Q: Which surface does this antibody Fv cover on its target, a DUF2188 domain-containing protein from Methylocystaceae?
Target: MATETIHIFQAWSAGKGNRLRAEAPIRFKSAAEAKGRAERGAEKFAGVVAISQVVDVDTGEVDENATVLFRAGRTPAEFGE
Starting design: VH: QVQLQQSGADLVRPGASVKLSCTASGFTSTIYFMHWVKQRPEQGLEWIGRILPNVGEIKYAPKFQDKATLTADTSSNTAYLQLSSLTSEDTAVYYCGRQDKYISWGQGTTLTVSS VL: DIVMTQSQKLMSTSVGDRVSITCKASQIIGNRLAWYQQKPGQSPKPLIYLASNRVTGVPDRFTGSGSGTDFTLTINNVQSDDLADYFCLQNFNAYITFGAGTKLELK

Computed backbone of the complex, before any changes:
Amino acid sequence: MATETIHIFQAWSAGKGNRLRAEAPIRFKSAAEAKGRAERGAEKFAGVVAISQVVDVDTGEVDENATVLFRAGRTPAEFGE
Amino acid sequence: QVQLQQSGADLVRPGASVKLSCTASGFTSTIYFMHWVKQRPEQGLEWIGRILPNVGEIKYAPKFQDKATLTADTSSNTAYLQLSSLTSEDTAVYYCGRQDKYISWGQGTTLTVSS
Amino acid sequence: DIVMTQSQKLMSTSVGDRVSITCKASQIIGNRLAWYQQKPGQSPKPLIYLASNRVTGVPDRFTGSGSGTDFTLTINNVQSDDLADYFCLQNFNAYITFGAGTKLELK
């Protein structure tokens, strides 16, 4: 078992129509850094999220219960909330 | 429901390269493993490798280390398998599979390498 | 490499029967074993993950059991729709390997 916690900032830009275009995600060393990046990005993008997620890098299992550190704007429904 | 749509069947000449694609829809998570496997009737299923797109970590089966290159474009939820220096041994059906708790497979791409 | 052995290549059965398909790992893999069903011309369909957990939508007549090295997929009350190839898959250490498969056919 080789679990790691991965911290990600993800942003979306407005595409044509009502579509969202995903920007390349950015990994950070800490939850605080990912959260801070998303907070700063909230005014620049249509939507942003920062998450922490546990992954077993040996088995490939991903804990579906990701921690949403920050969310603003228009994001895919799975971040909800 | 995550759905995986793979690129269409391809016919290529020996010595060429090909890039197969696999696009996920019904998206639920930014963190997932994407696997690639090769299936031939007499050799069964062979695991090629996996990629963790949002992190960029890749693992290859040793037999495919010099044959396959895995990449991903997270903005389009698309994973790619590039196969180089194609020979008739590369004729197969190739599946992509997305792993959360278990692997769900795409519909497969038939690759035919023929002169 | 972790070798996955399915000693039964072909099994003949009748509708209504109970069938057990086995898979043996060359080393202890805990419960890191999945079962897949594949019909001709189709992609593999997941049935069981983590040795015994049924994938949503899979009929409860499919059960997985075992741990360590010895694993069994049991199909109770076999239906004609269950005639397919069945193979195991291990993901214990990131380097996936497959059983060669067991074909289930009618007598």
């Amino acid at each position: 078992m080789a679990t790691e916690t991965i911290h990600i900032f993800q942003a979306w830009s407005a595409g044509k129509g009502n579509r969202l275009r995903a920007e390349a995600p950015i990994r950070f060393k800490s939850a605080a850094e990912a959260k801070g990046r998303a907070e700063r990005g909230a005014e620049k993008f249509a939507g942003v999220v920062a998450i922490s997620q546990v992954v077993d890098v040996d088995t490939g299992e991903v804990d579906e219960n990701a921690t949403v550190l920050f969310r603003a704007g228009r994001t895919p429904a799975e971040f909800g909330e | 429901q995550v759905q995986l749509q793979q690129s269409g069947a391809d016919l290529v000449r020996p010595g060429a390269s090909v890039k197969l694609s696999c696009t996920a829809s019904g998206f639920t998570s930014t963190i997932y493993f994407m696997h690639w496997v090769k299936q031939r009737p007499e050799q069964g299923l062979e695991w090629i490798g996996r990629i963790l797109p949002n992190v960029g970590e890749i693992k290859y089966a040793p037999k495919f280390q010099d044959k396959a290159t895995l990449t991903a474009d997270t903005s389009s939820n698309t994973a790619y398998l590039q196969l180089s220096s194609l020979t008739s041994e590369d004729t197969a059906v190739y599946y992509c599979g997305r792993q959360d708790k278990y692997i769900s497979w795409g519909q497969g791409t038939t690759l035919t390498v023929s002169s | 490499d972790i070798v996955m052995t399915q000693s039964q290549k072909l099994m003949s059965t009748s509708v209504g029967d109970r069938v057990s398909i086995t898979c043996k790992a060359s080393q202890i893999i805990g419960n890191r074993l999945a079962w897949y069903q594949q019909k001709p011309g189709q992609s593999p369909k997941p049935l069981i993950y983590l040795a015994s957990n049924r994938v949503t939508g899979v009929p409860d007549r499919f059960t997985g059991s075992g741990s360590g090295t010895d694993f069994t997929l049991t199909i109770n009350n076999v239906q004609s729709d269950d005639l397919a190839d069945y193979f195991c898959l291990q993901n214990f250490n990131a380097y996936i390997t497959f059983g060669a498969g067991t074909k289930l056919e009618l007598k």

A: It covers a strand face bearing target Ile6, Ile8 and Val55, the acidic loop from Val57 to Glu64, and helical Glu78. Numbering is sequential along each chain. All structures and binding outcomes here are computed, not measured.

Q: Heavy Phe33 rests on target Val55 and Gly60. Does p.Phe33Leu raise, lower or preserve binding?

A: It lowers predicted binding, leaving no reliable pose. Leucine probably cannot replace the ring's broad surface.

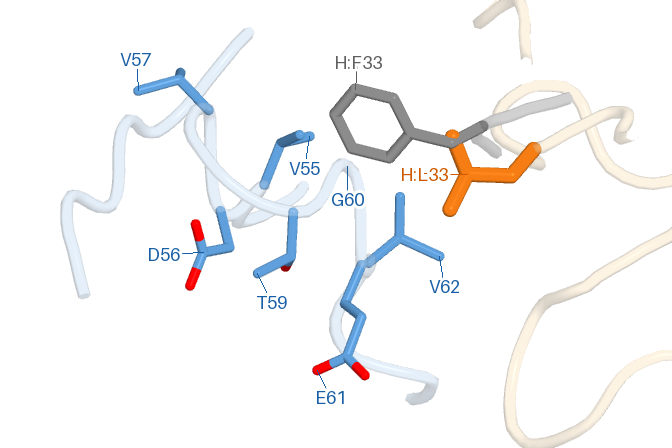
Heavy p.Phe33Leu by target Val55 and Gly60, with the old side chain gray, the new orange and the target blue. Here and below, any dashes link polar atoms that lie close in one sampled model; the description keeps to bonds found in a majority of the models.

Q: Heavy Thr30 grazes target Gln10 and Ile51, while heavy Ile31 contacts Ile6, Ile8 and Gln53. Does p.Thr30Gly + p.Ile31Val compromise binding?

A: No, it greatly strengthens predicted binding, and this becomes the working design. The backbones of Gly30 and Val31 hydrogen-bond to target Gln10 and Gln53 respectively, and heavy Ser29 bonds to target Glu78. Smaller side chains may let the loop settle closer, though neither mutation is isolated.

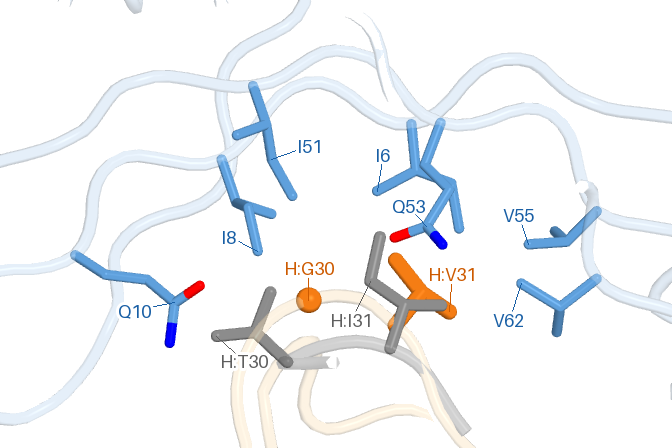
Heavy p.Thr30Gly + p.Ile31Val near target Ile6, Gln10 and Gln53.

Q: Heavy Ser29 bonds to target Glu78, and light Ala94 pairs backbones with target Asp58. After heavy p.Ser29Ile + light p.Ala94Phe, does the binder attach better?

A: No, it is predicted to attach far less well, with no dependable pose. Losing the hydroxyl or crowding either site could be responsible.

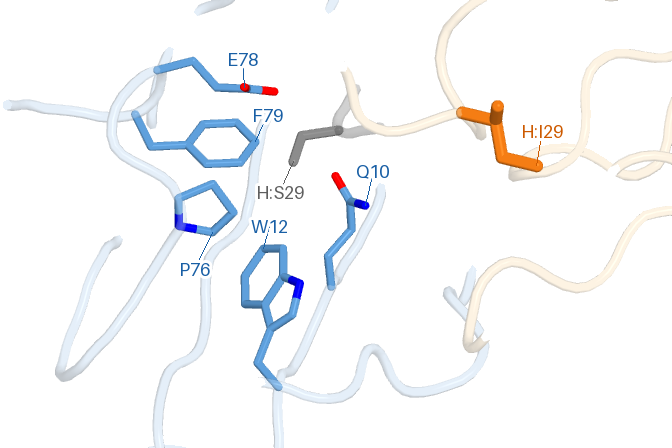
Heavy p.Ser29Ile laid onto the earlier pose, near target Glu78 and Phe79.

Q: Light Leu50 brushes target Glu61, and light Ala94 lies against Asp58. Which way does p.Leu50Tyr + p.Ala94Lys move binding?

A: Sharply down in the prediction, and the pose is uncertain. Lysine might seem suited to an acidic loop, but both Ala94 replacements fare badly, hinting at limited room. Each has a companion mutation, however.

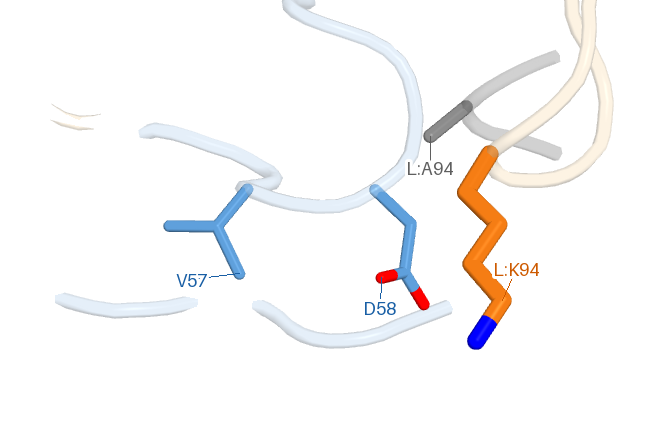
Light p.Ala94Lys beside target Val57 and Asp58.

Q: Light Arg32 touches target Thr59 and forms a salt bridge with Glu61. Does p.Arg32Tyr compromise binding?

A: It doesn't; predicted binding strengthens, and the working design takes it. Tyrosine hydrogen-bonds to target Glu61 and lies against Met1, Thr59 and Glu61. The ring's packing apparently outweighs the lost charge.

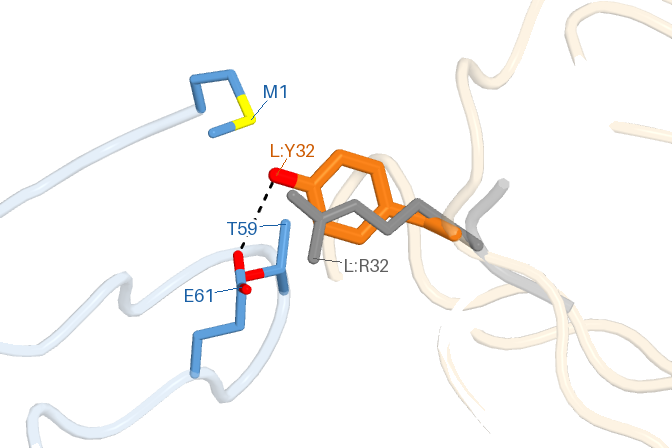
Light p.Arg32Tyr with target Met1, Thr59 and Glu61.

Q: Heavy Asn54 contacts target Pro25, and light Tyr32 holds Glu61. Is attachment better after heavy p.Asn54Asp + light p.Tyr32Gln?

A: No, it is predicted to be much poorer, without a trustworthy pose. Removing the ring and placing charge beside nonpolar proline are both plausible costs.

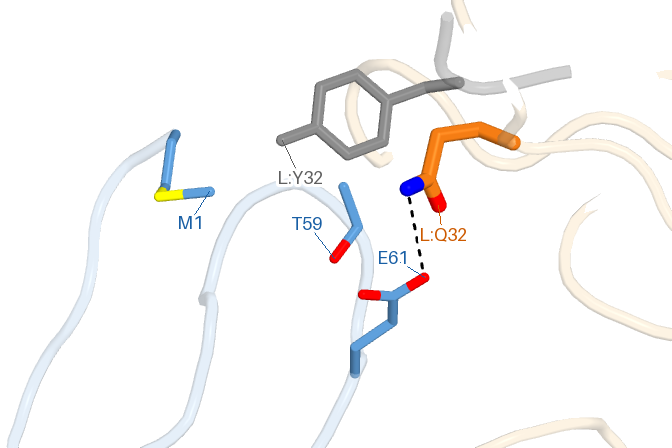
Light p.Tyr32Gln near target Met1, Thr59 and Glu61.

Q: Heavy Ser29 bonds to target Glu78, and heavy Asn54 meets Pro25. Does p.Ser29Arg + p.Asn54Phe raise, lower or preserve binding?

A: It lowers computed binding. Arg29 bonds to the backbone of target Glu78 but forms no salt bridge, while Phe54 touches Ile8 and Pro25. Light Tyr32 stops packing against target Glu61, so the added bulk may disturb the wider fit.

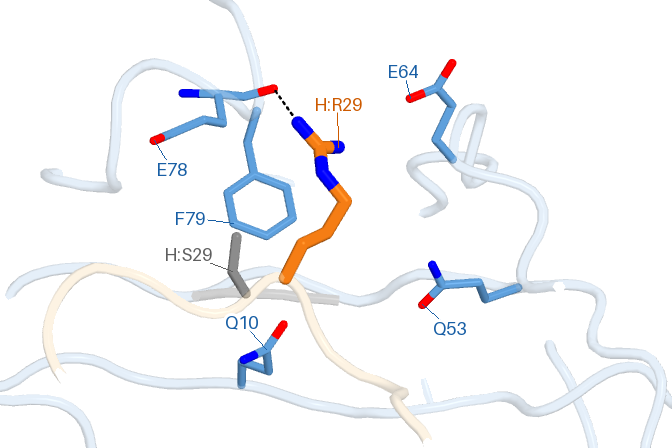
Heavy p.Ser29Arg near target Glu78 and Phe79.

Q: Heavy Val55 sits on target Ile6 and Arg27; light Phe92 skims Asp58 and Thr59. Is binding compromised by heavy p.Val55Gly + light p.Phe92Trp?

A: Yes, predicted binding is compromised. Gly55 makes no lasting contact and Trp92 remains peripheral, so lost valine packing is the likelier cause.

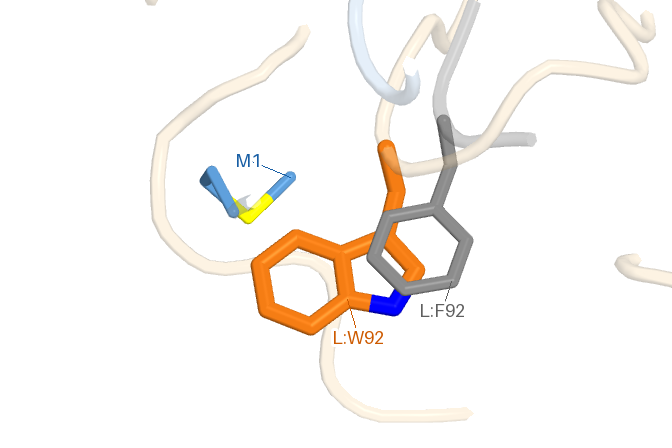
Light p.Phe92Trp with target Met1.

Q: Heavy Phe27 contacts target Trp12, Pro76 and Glu78, and heavy Ser29 bonds to Glu78. Does the binder attach better with p.Phe27His + p.Ser29Phe?

A: No, less well, according to the prediction. His27 keeps only target Pro76, Phe29 finds no stable partner, and the backbone bonds to target Gln10 and Gln53 vanish. The loop seems to be unseated.

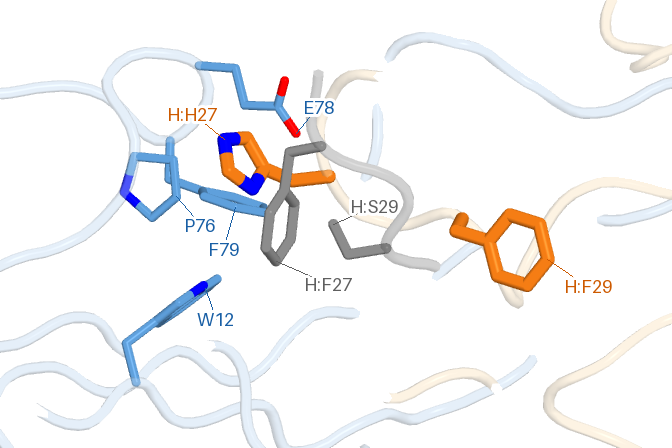
Heavy p.Phe27His + p.Ser29Phe near target Trp12, Pro76 and Glu78, with the old binder laid onto the new pose.

Q: Heavy Asn54 touches target Pro25, and light Asn93 grazes Asp58. What does heavy p.Asn54Met + light p.Asn93Thr do to binding?

A: It raises predicted binding, and both join the working design. Met54 spans target Pro25, Ile26 and Arg27, while Thr93 stays marginal. The pose shifts: heavy Phe27 gains target Ile8, Gln10 and Ile51, and heavy Ser29 loses its side-chain bond to Glu78. Flexible, nonpolar methionine may fit where aspartate and phenylalanine do not, but none is tested alone.

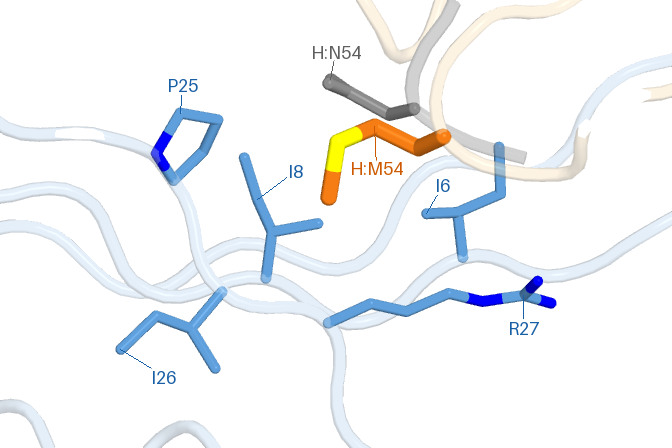
Heavy p.Asn54Met by target Pro25, Ile26 and Arg27, with the old binder laid onto the new pose.

Q: Heavy Phe27 now nestles among target Ile8, Gln10, Trp12, Ile51, Glu78 and Phe79. Heavy Arg50 bonds to the backbone of target Val57 and Asp58. Does p.Phe27Leu + p.Arg50Lys compromise binding?

A: Yes, modelled binding weakens. Lys50 keeps those bonds, but Leu27 reaches only target Pro76, suggesting that the largely hydrophobic pocket prefers phenylalanine.

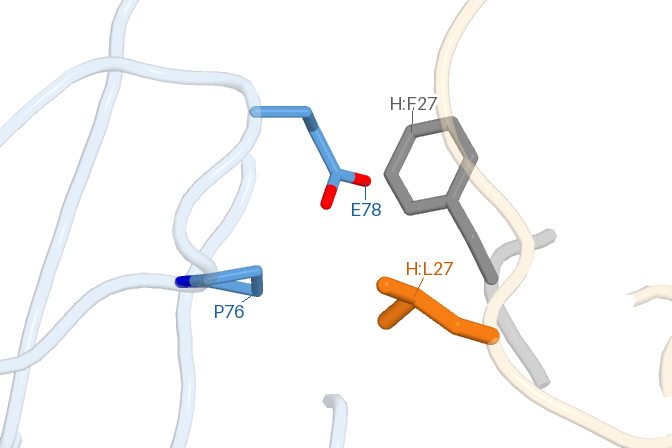
Heavy p.Phe27Leu near target Pro76 and Glu78, with the old binder laid onto the new pose.

Q: Heavy Asp100 pairs backbones with target Val62. Does p.Asp100Gly improve attachment?

A: No, predicted attachment is about as before, so the working design stands. The bond survives, presumably because it needs no side chain.

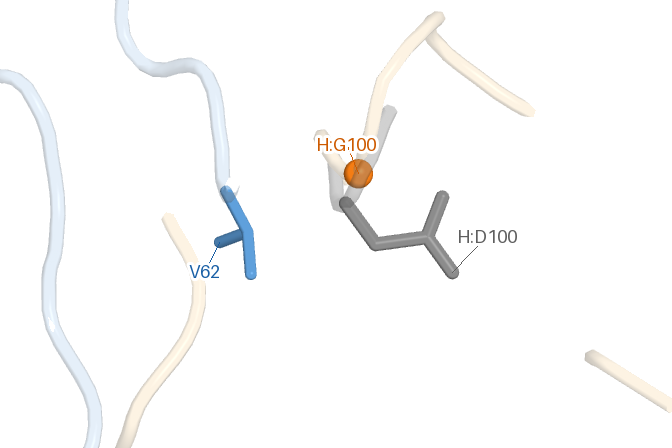
Heavy p.Asp100Gly beside target Val62.

Q: Heavy Gly26 only brushes target Glu78. Does p.Gly26Met raise, lower or preserve binding?

A: It lowers predicted binding greatly. Met26 gains no steady partner, and neighbouring Phe27 loses target Ile8, Gln10 and Ile51. Glycine may permit the backbone shape that seats the ring.

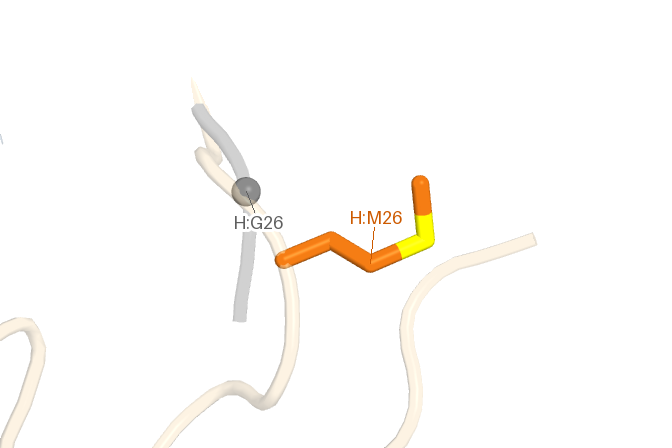
Heavy p.Gly26Met, with the old binder laid onto the new pose and no target residue close enough to draw.

Q: Heavy Asp100 still bonds to target Val62. Does p.Asp100Ala compromise binding?

A: No, computed binding is essentially intact, and the working design keeps aspartate. Ala100 retains the bond and touches target Glu64, which gains a salt bridge to heavy Arg98. Heavy Phe27 loses some packing, perhaps offsetting this.

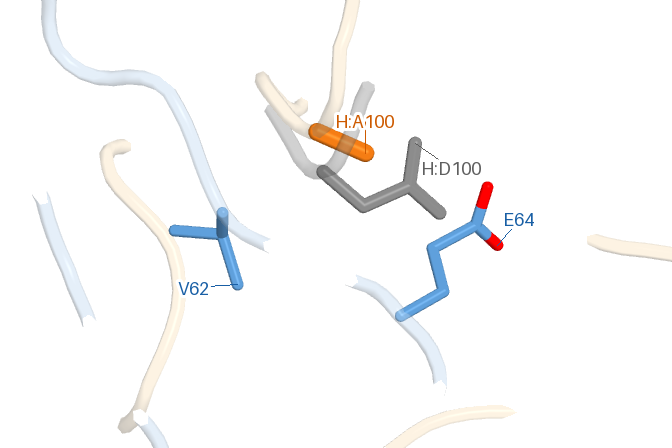
Heavy p.Asp100Ala with target Val62 and Glu64.

Q: With heavy Phe27 in its pocket and heavy Asp100 on target Val62, does p.Phe27Leu + p.Asp100Asn make the binder attach better?

A: No, it is expected to attach far less well. Asn100 keeps the backbone bond, while Leu27 scarcely reaches target Pro76. The missing ring is again the main suspect, though asparagine may contribute.

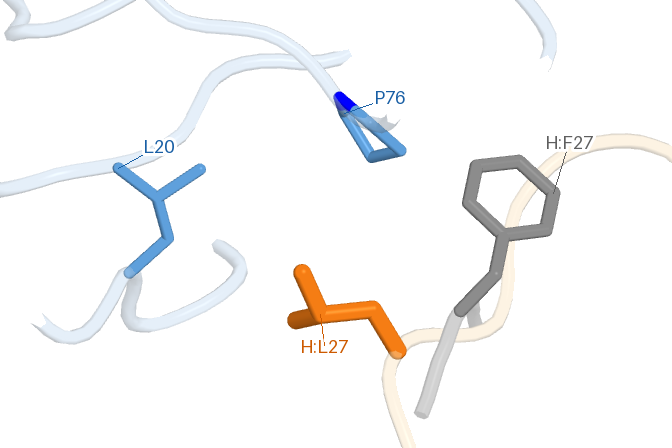
Heavy p.Phe27Leu near target Leu20 and Pro76, with the old binder laid onto the new pose.

Q: Heavy Thr28 contacts target Pro25 and bonds through its backbone to Gln10; heavy Tyr32 leans on Val62. How does p.Thr28Val + p.Tyr32Leu affect binding?

A: It lowers predicted binding. Leu32 still meets target Val62, but Val28 trades Gln10 and Pro25 for Ile8, Ile51 and Phe79, and heavy Arg50 releases target Asp58. The new packing may not repay the lost hydrogen bonds.

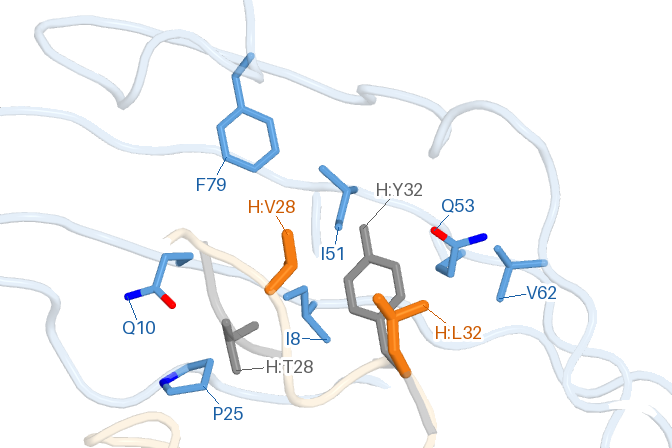
Heavy p.Thr28Val + p.Tyr32Leu near target Ile8, Gln10, Ile51 and Val62.

Q: Which design is best overall?

A: The one carrying heavy p.Thr30Gly + p.Ile31Val + p.Asn54Met and light p.Arg32Tyr + p.Asn93Thr. It is predicted to bind far better than the start, with moderate confidence in its interface.
Final design: VH: QVQLQQSGADLVRPGASVKLSCTASGFTSGVYFMHWVKQRPEQGLEWIGRILPMVGEIKYAPKFQDKATLTADTSSNTAYLQLSSLTSEDTAVYYCGRQDKYISWGQGTTLTVSS VL: DIVMTQSQKLMSTSVGDRVSITCKASQIIGNYLAWYQQKPGQSPKPLIYLASNRVTGVPDRFTGSGSGTDFTLTINNVQSDDLADYFCLQNFTAYITFGAGTKLELK

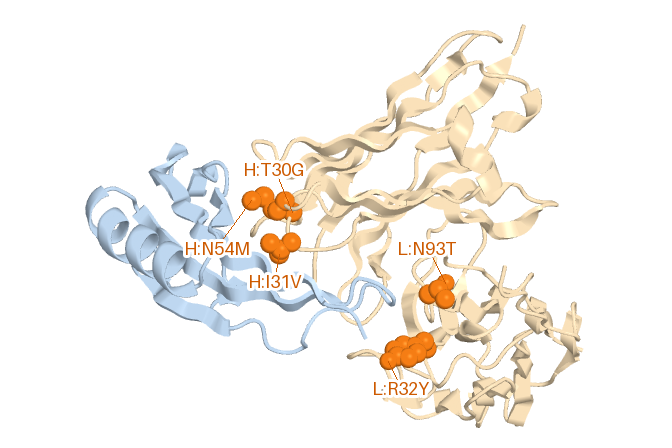
The final complex, target pale blue and binder pale orange, with side chains that differ from the start as orange spheres.

Q: What does this target want from a binder?

A: The predictions favor phenylalanine at heavy 27, in the pocket around target Ile8, Trp12 and Ile51, supported by glycine at 26 and compact residues from 28 to 31. They favor nonpolar packing from heavy Met54 and Val55 near target Pro25 and Ile6. The target's acidic loop suits rings at heavy 33 and light 32, with hydrogen bonds to its backbone from heavy Arg50, Gln99 and Asp100 and light Asn91 and Ala94. Heavy 100 tolerates glycine or alanine.

They disfavor leucine at heavy 27 or 33 and methionine at heavy 26. Bulk at heavy 29 or light 94 and glycine at heavy 55 also look best avoided, though that evidence comes only from paired mutations.